Editing a minibinder against an IS200/IS605 family transposase

Our target is an IS200/IS605 family transposase from unclassified Candidatus Dependentiae.

Target sequence: MYSKLYYHVVWKTKNKEPNIKNEFKKDLYLYIGQIIKTKGWHLIAIGGIENHVHILVQIEPQNTVSDLVCKIKSNSSRFIKLNFDPNFAWQEGYGVLTIDRHSVKRIKNYILNQEEHHKINI

Starting binder sequence: EDEMSDEEFEEFLKMFGNESYRDFLIRLLRMLRRAKRAKKRSKDDSEDLEIMISHLEAMAPDFLEELEEEEQEQ

Every structure here is a prediction, and each effect on binding comes from a calculation on the interface rather than from an experiment.

We begin with Met31Gly, in the binder's second helix. The mutant ranks far worse than the starting design, which remains the running best. Met31 rests against the target's Phe79 and Asn83, and with glycine there the binder cannot be placed reliably. Glycine removes that nonpolar contact and tends to loosen a helix, and in this sequence either may be costly.

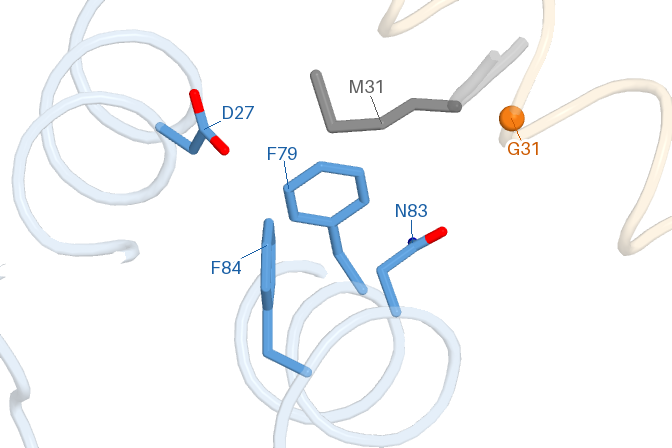
Met31Gly near the target's Asp27, Phe79, Asn83 and Phe84, with the old side chain gray, the new one orange and target residues blue. Here and below, any dashes link polar atoms that lie close in one sampled model; only those that persist from model to model count as bonds in the text.

The next mutant combines Phe24Val, Met31Gly and Ala35Glu, all in the second helix. Predicted binding is stronger, and it becomes the running best. Ala35 only grazes the target's Leu82, whereas Glu35 lies against it, hydrogen bonds to Tyr31 and forms a salt bridge with Arg78. Val24 keeps the old phenylalanine's contact with target Leu30 and adds Lys26 and Asp27. Gly31 makes almost no contact, so its cost evidently depends on the surrounding sequence. The new charge pair is an appealing explanation, but we cannot divide the credit among these edits.

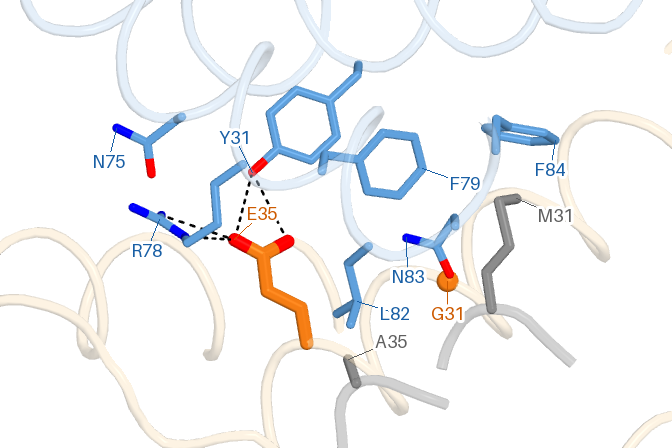
Ala35Glu and Met31Gly beside the target's Tyr31, Arg78, Phe79, Leu82 and Asn83.

Now we pair Leu25Phe with Glu35Asp. The modelled interface deteriorates sharply, and we keep neither. No dependable pose emerges. Aspartate keeps the charge of Glu35 but is a carbon shorter, so it may struggle to reach the target's Arg78 and Tyr31. Alternatively, a ring at binder position 25, where leucine just brushes target Leu30, may crowd its neighbours.

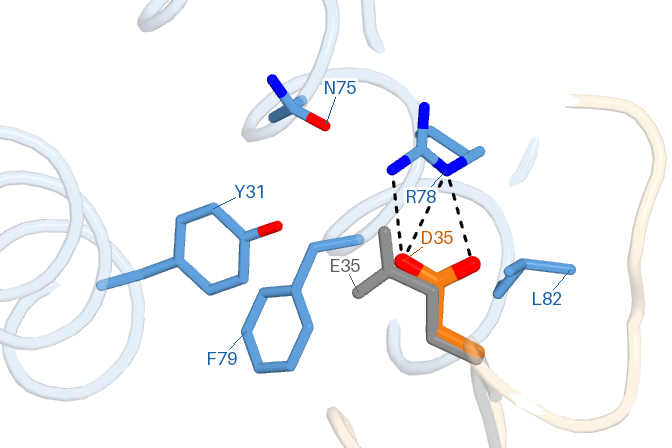
Glu35Asp with the target's Tyr31, Arg78, Phe79 and Leu82.

Leu28Ile, also in the second helix, ranks worse than the running best and is dropped. Leu28 sits on a hydrophobic patch formed by the target's Leu30, Tyr31 and Phe79. Isoleucine touches the same residues and Asp27 too, while farther away the binder's Asp44 loses its salt bridge to target Lys39. Branching closer to the backbone may alter how the helix settles on the patch.

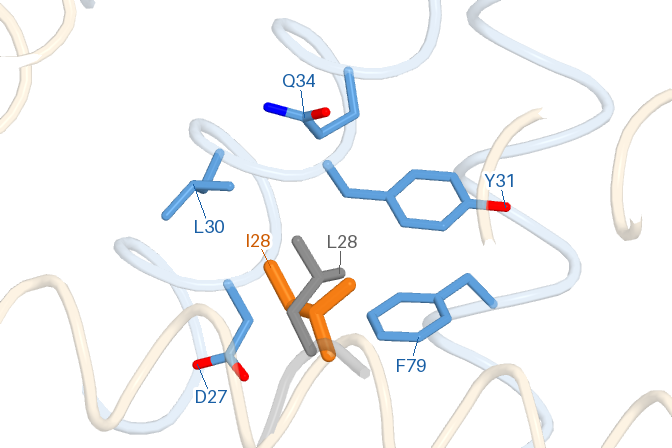
Leu28Ile among the target's Asp27, Leu30, Tyr31 and Phe79.

At the same position, Leu28Met makes predicted binding much weaker, so leucine stays. The model cannot settle on a placement. Methionine is nonpolar too, but longer and more flexible. Together with the isoleucine result, this suggests that the patch around target Tyr31 selects for shape as well as hydrophobicity.

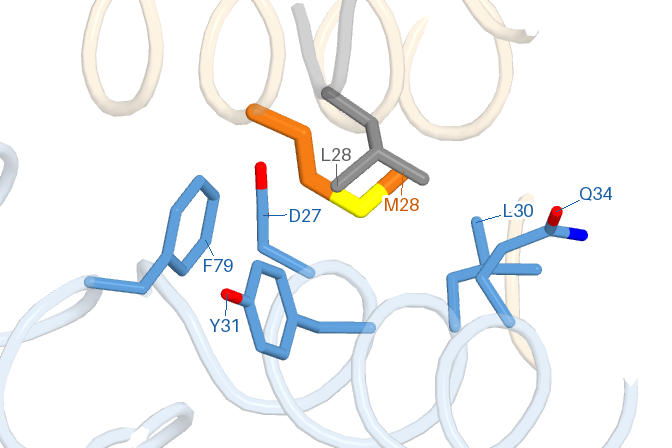
Leu28Met laid onto the earlier design's pose, near the target's Leu30, Tyr31 and Phe79.

Consider Phe9Tyr, Arg41Glu and Ile51Leu together. This mutant ranks far worse and is set aside. In the running best, Phe9 of the first helix contacts the target's Tyr29, Leu30 and Ile46, Arg41 in a loop skims Arg78, and Ile51 of the third helix meets Thr38. A hydroxyl at position 9 could be awkward in such nonpolar surroundings, but without a trustworthy pose we cannot single out an edit.

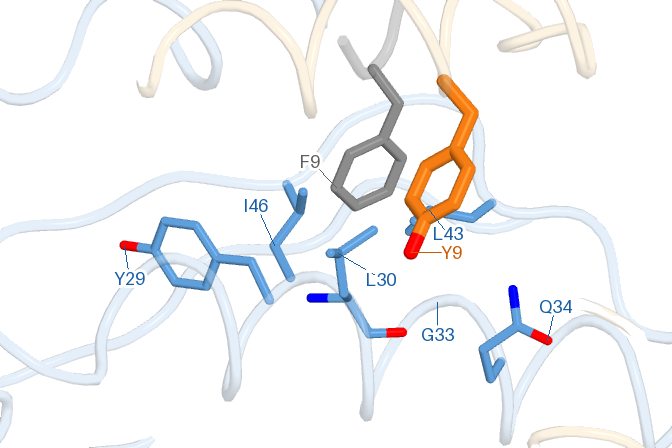
Phe9Tyr laid onto the earlier design's pose, with the target's Tyr29, Leu30, Leu43 and Ile46.

With Leu13Phe, in the first helix, the modelled interface improves, and we carry the edit forward. Leucine touches the target's Lys26 and Leu30. Phenylalanine keeps both and also reaches Tyr29, which the binder's Phe9 gives up. Nearby, binder Glu19 exchanges a backbone hydrogen bond to Lys26 for a salt bridge. The broad ring probably covers this stretch of target helix more fully, including the nonpolar stem of the lysine.

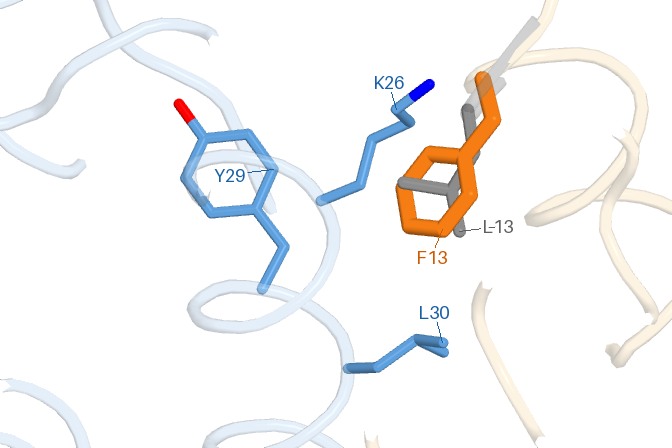
Leu13Phe against the target's Lys26, Tyr29 and Leu30.

Next come Glu3Asp and Leu32Phe. Predicted binding is far weaker, and the running best stands. Glu3, in the binder's opening loop, hydrogen bonds to and lies against the target's His42, while Leu32 in the second helix contacts Tyr31 and Phe79. One edit shortens a polar side chain and the other enlarges a nonpolar one. The pose is too uncertain to tell us which matters.

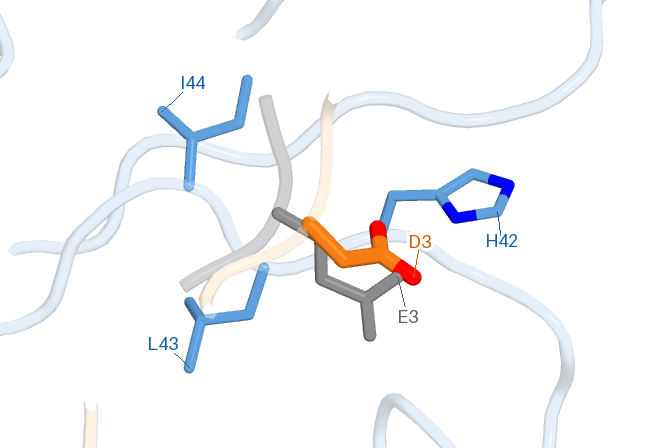
Glu3Asp beside the target's His42, Leu43 and Ile44.

Met4Phe, in the same loop, ranks worse, and we retain methionine. Both residues make a backbone-to-backbone hydrogen bond with Leu43 in a target strand, and both touch Leu112. The ring trades target Ala45 for Leu43, Ile44 and Lys108. Those contacts do not explain the decline, though a flexible side chain may fit more easily beside the strand.

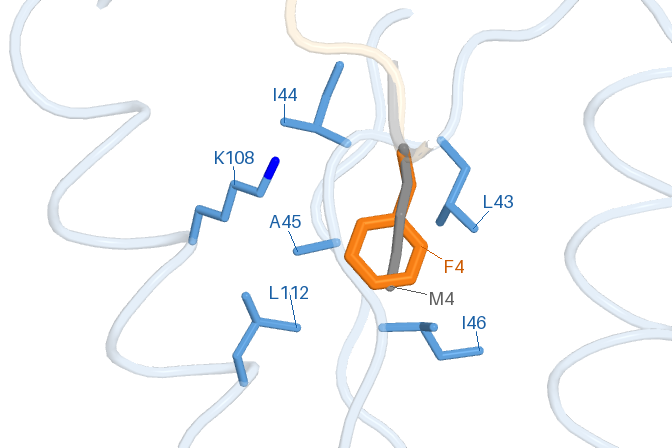
Met4Phe with the target's Leu43, Ile44, Ala45, Lys108 and Leu112.

We return to the second helix for Leu28Arg. The modelled interface deteriorates badly, and the edit is discarded. No reliable pose is found. Arginine would bring a long, charged side chain to the target's Leu30, Tyr31 and Phe79, where shedding its water is likely to be expensive. Like isoleucine and methionine, it also lacks leucine's shape.

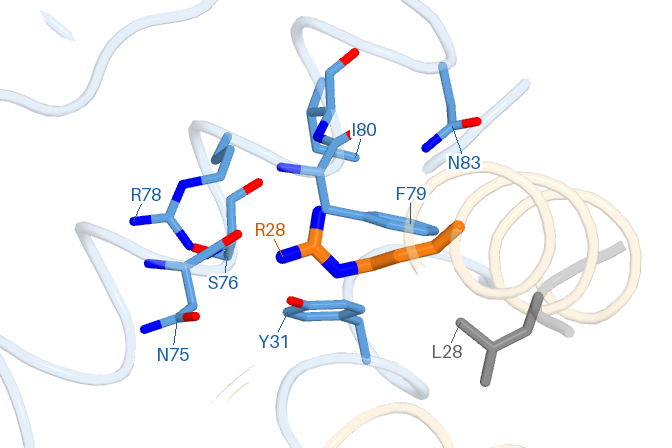
Leu28Arg laid onto the earlier design's pose, near the target's Tyr31, Asn75, Arg78 and Phe79.

Phe13Asn and Tyr21Phe together give much weaker predicted binding, so neither goes forward. The binder's position becomes uncertain. Small, polar asparagine is unlikely to replace the ring that covers the target's Lys26, Tyr29 and Leu30. But Tyr21, which meets target Leu30 from the second helix, loses its hydroxyl at the same time, and that may contribute.

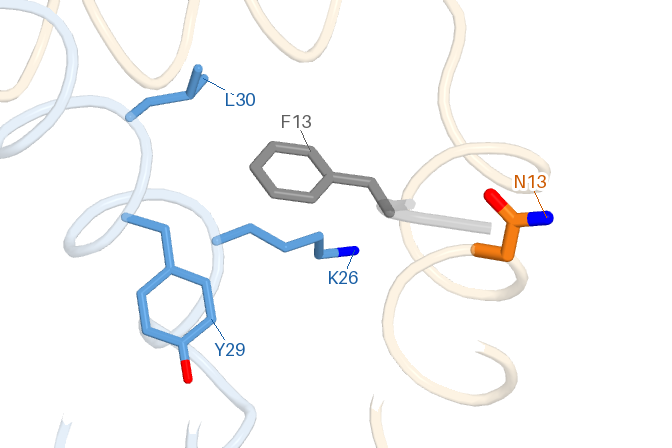
Phe13Asn laid onto the earlier design's pose, with the target's Lys26, Tyr29 and Leu30.

Tyr21Trp on its own ranks far worse, leaving the running best unchanged. Tryptophan still touches the target's Leu30, so the local contact says little. In the first helix, however, binder Phe12 loses target Ile46 and binder Phe16 loses target Tyr29. The larger ring may be nudging that helix out of position.

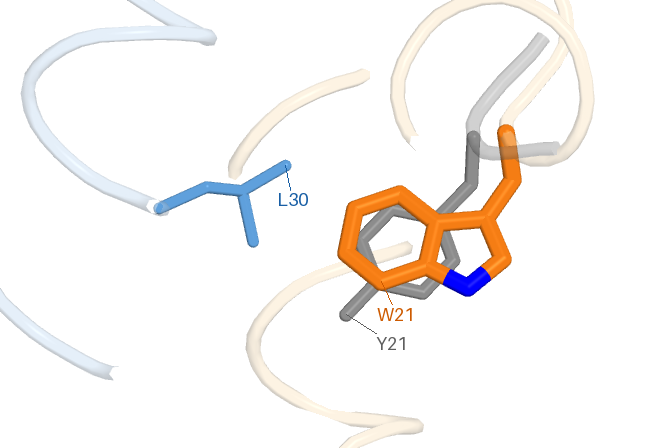
Tyr21Trp next to the target's Leu30.

Now take Phe9Trp, Phe13Leu and Leu28Ala. The modelled interface deteriorates greatly, and we drop the whole set. All three binder positions touch the target's Leu30. Tryptophan adds bulk beside target Leu43 and Ile46, leucine undoes the earlier gain at position 13, and alanine removes most of the side chain facing target Tyr31 and Phe79. With no credible pose, we cannot separate their effects.

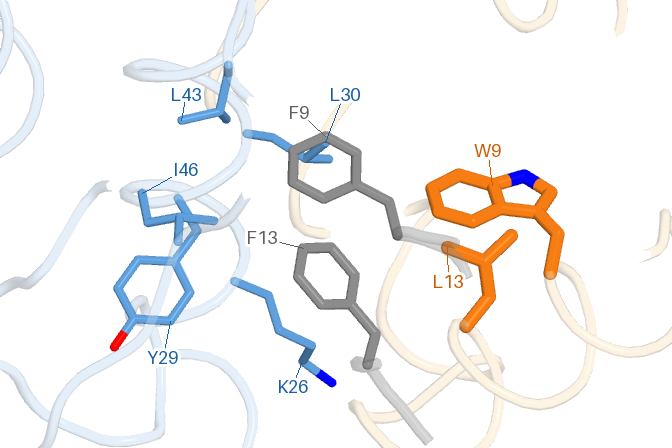
Phe9Trp and Phe13Leu laid onto the earlier design's pose, with the target's Lys26, Tyr29, Leu30, Leu43 and Ile46.

Another mutant carries Gly31Leu, Asp44Glu and Ile51Gln. Predicted binding is weaker, and it is not kept. Leu31 fills in against the target's Phe79, Asn83 and Phe84. In the third helix, Glu44 preserves the salt bridges to target Lys39 and Lys71, and Gln51 still meets Thr38. The losses lie elsewhere, as binder Phe9 leaves target Leu43 and Ile46, and binder Phe13 leaves Tyr29. Perhaps the binder shifts as a whole, though we cannot say which edit would move it.

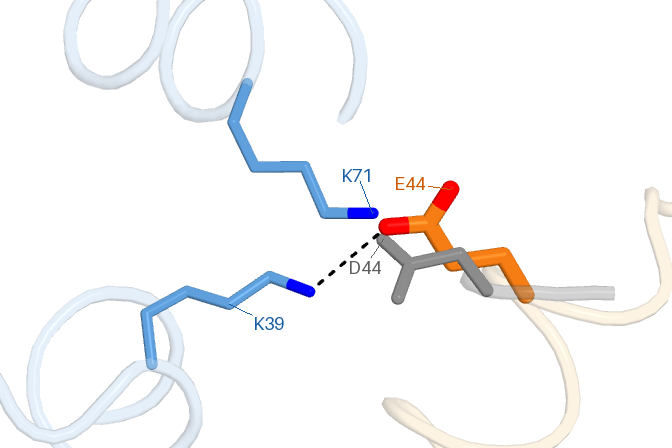
Asp44Glu with the target's Lys39 and Lys71.

The pair Asp2Tyr and Glu35Trp ranks far worse and is rejected. Asp2, in the opening loop, touches the target's Ile44, while tyrosine also spreads over Tyr6, Val104 and Lys105. Trp35 lies against target Tyr31, Arg78, Phe79 and Leu82, but gives up the glutamate's salt bridge and hydrogen bond. Binder Phe9 and Phe13 also lose target Leu30 and Tyr29, respectively. The added aromatic surface apparently does not repay these losses, though neither edit is tested alone.

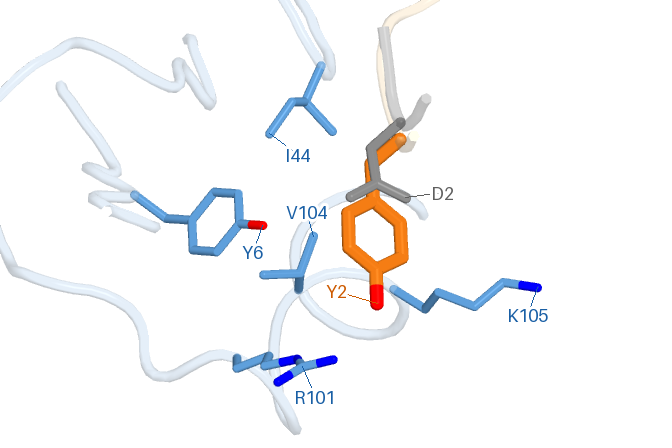
Asp2Tyr among the target's Tyr6, Ile44, Val104 and Lys105.

Asp45Glu lengthens a side chain in the third helix by one carbon. Predicted binding becomes much weaker, so aspartate stays. Asp45 forms salt bridges with the target's Lys71 and Arg78 and hydrogen bonds to Asn75. Glutamate keeps Arg78, loses Lys71 and switches its hydrogen bond to Ser74. The neighbouring binder Asp48 loses its bridge to Lys71 as well. Since the charge is unchanged, this network seems to depend on exactly where the carboxylate sits.

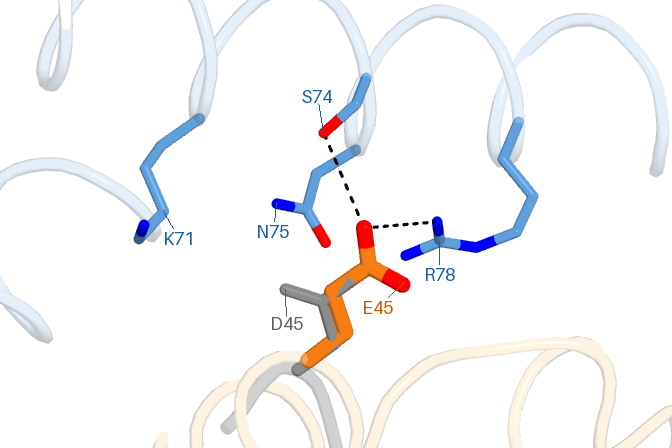
Asp45Glu with the target's Lys71, Ser74, Asn75 and Arg78.

Phe16Ile, in the first helix, leaves the modelled interface about as it was, and we stay with the running best. Phenylalanine touches the target's Lys25, Lys26, Tyr29 and Glu115, and isoleucine keeps all but Lys25. Some neighbouring packing is lost, while binder Phe13 and Glu19 gain backbone hydrogen bonds to target Lys26. An aromatic ring does not appear essential here.

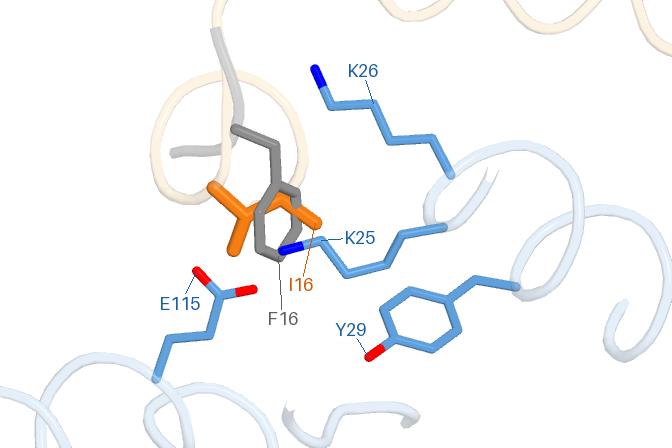
Phe16Ile near the target's Lys25, Lys26, Tyr29 and Glu115.

Now we try Leu32Phe by itself. It ranks far worse, and leucine remains. The ring keeps the target's Tyr31 and Phe79 and adds Gln34, but binder Phe12, Phe16 and Glu19 lose their respective contacts with target Ile46, Tyr29 and Lys26. Extra bulk here may lever the first helix away. This edit could therefore account for the earlier decline alongside Glu3Asp, whose own effect remains unknown.

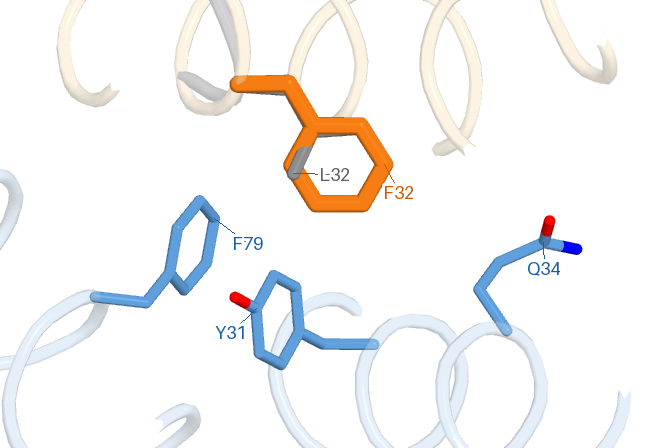
Leu32Phe against the target's Tyr31, Gln34 and Phe79.

With Phe16Tyr and Arg41Leu, the modelled interface improves, and this mutant becomes the running best. Tyr16 keeps the target's Lys25, Lys26 and Glu115, lets go of Tyr29, and adds a hydrogen bond to Glu115. Leu41 settles against target Arg78, which the old arginine hardly reaches, and removes a positive charge from its vicinity. Binder Met15 also gains contact with Glu115. Both edits make chemical sense, but their contributions are not separated.

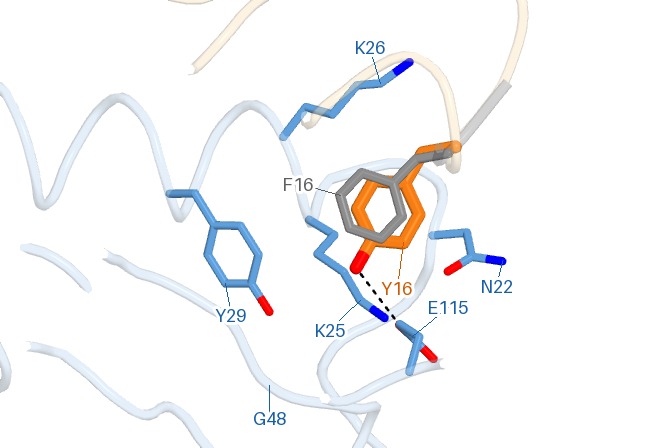
Phe16Tyr with the target's Lys25, Lys26, Tyr29 and Glu115.

That mutant is the best overall. It carries Leu13Phe, Phe16Tyr, Phe24Val, Met31Gly, Ala35Glu and Arg41Leu, and it ranks far better than the starting design, with a confidently predicted interface.

Final binder sequence: EDEMSDEEFEEFFKMYGNESYRDVLIRLLRGLRREKRAKKLSKDDSEDLEIMISHLEAMAPDFLEELEEEEQEQ

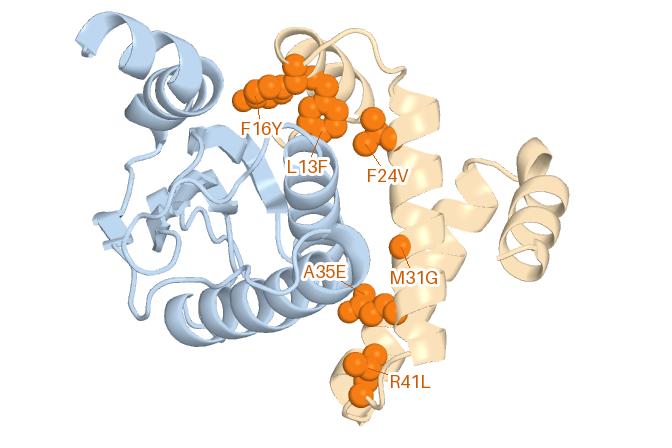
The whole final complex, with the target pale blue, the binder pale orange and the side chains that differ from the start as orange spheres.

So what does this target want? The predictions favor a closely fitted hydrophobic centre over its Tyr29, Leu30, Tyr31 and Phe79. On the binder, that means leucine at 28 and 32, phenylalanine at 13 and tyrosine at 21, with Phe9 extending the surface to target Leu43 and Ile46. Methionine is preferred to phenylalanine at binder position 4, where the backbone pairs with a target strand.

Around that centre, the predictions favor well-placed acids. The binder's Asp44, Asp45 and Asp48 meet the basic patch formed by the target's Lys39, Lys71 and Arg78, with the clearest evidence for aspartate at 45. Binder Glu35 and Leu41 facing Arg78, and Tyr16 hydrogen bonding to Glu115, also belong to the best design, though each arrives with other edits, as do Val24 and Gly31.

The predictions discourage larger rings at binder positions 21 and 32, a charge or a differently shaped hydrophobic residue at 28, and a longer acid at 45. Several mutants gain contacts at the edited residue yet rank worse as the first helix loses its own, so the modelled interface rewards side chains that fit their site while leaving the rest of the binder seated.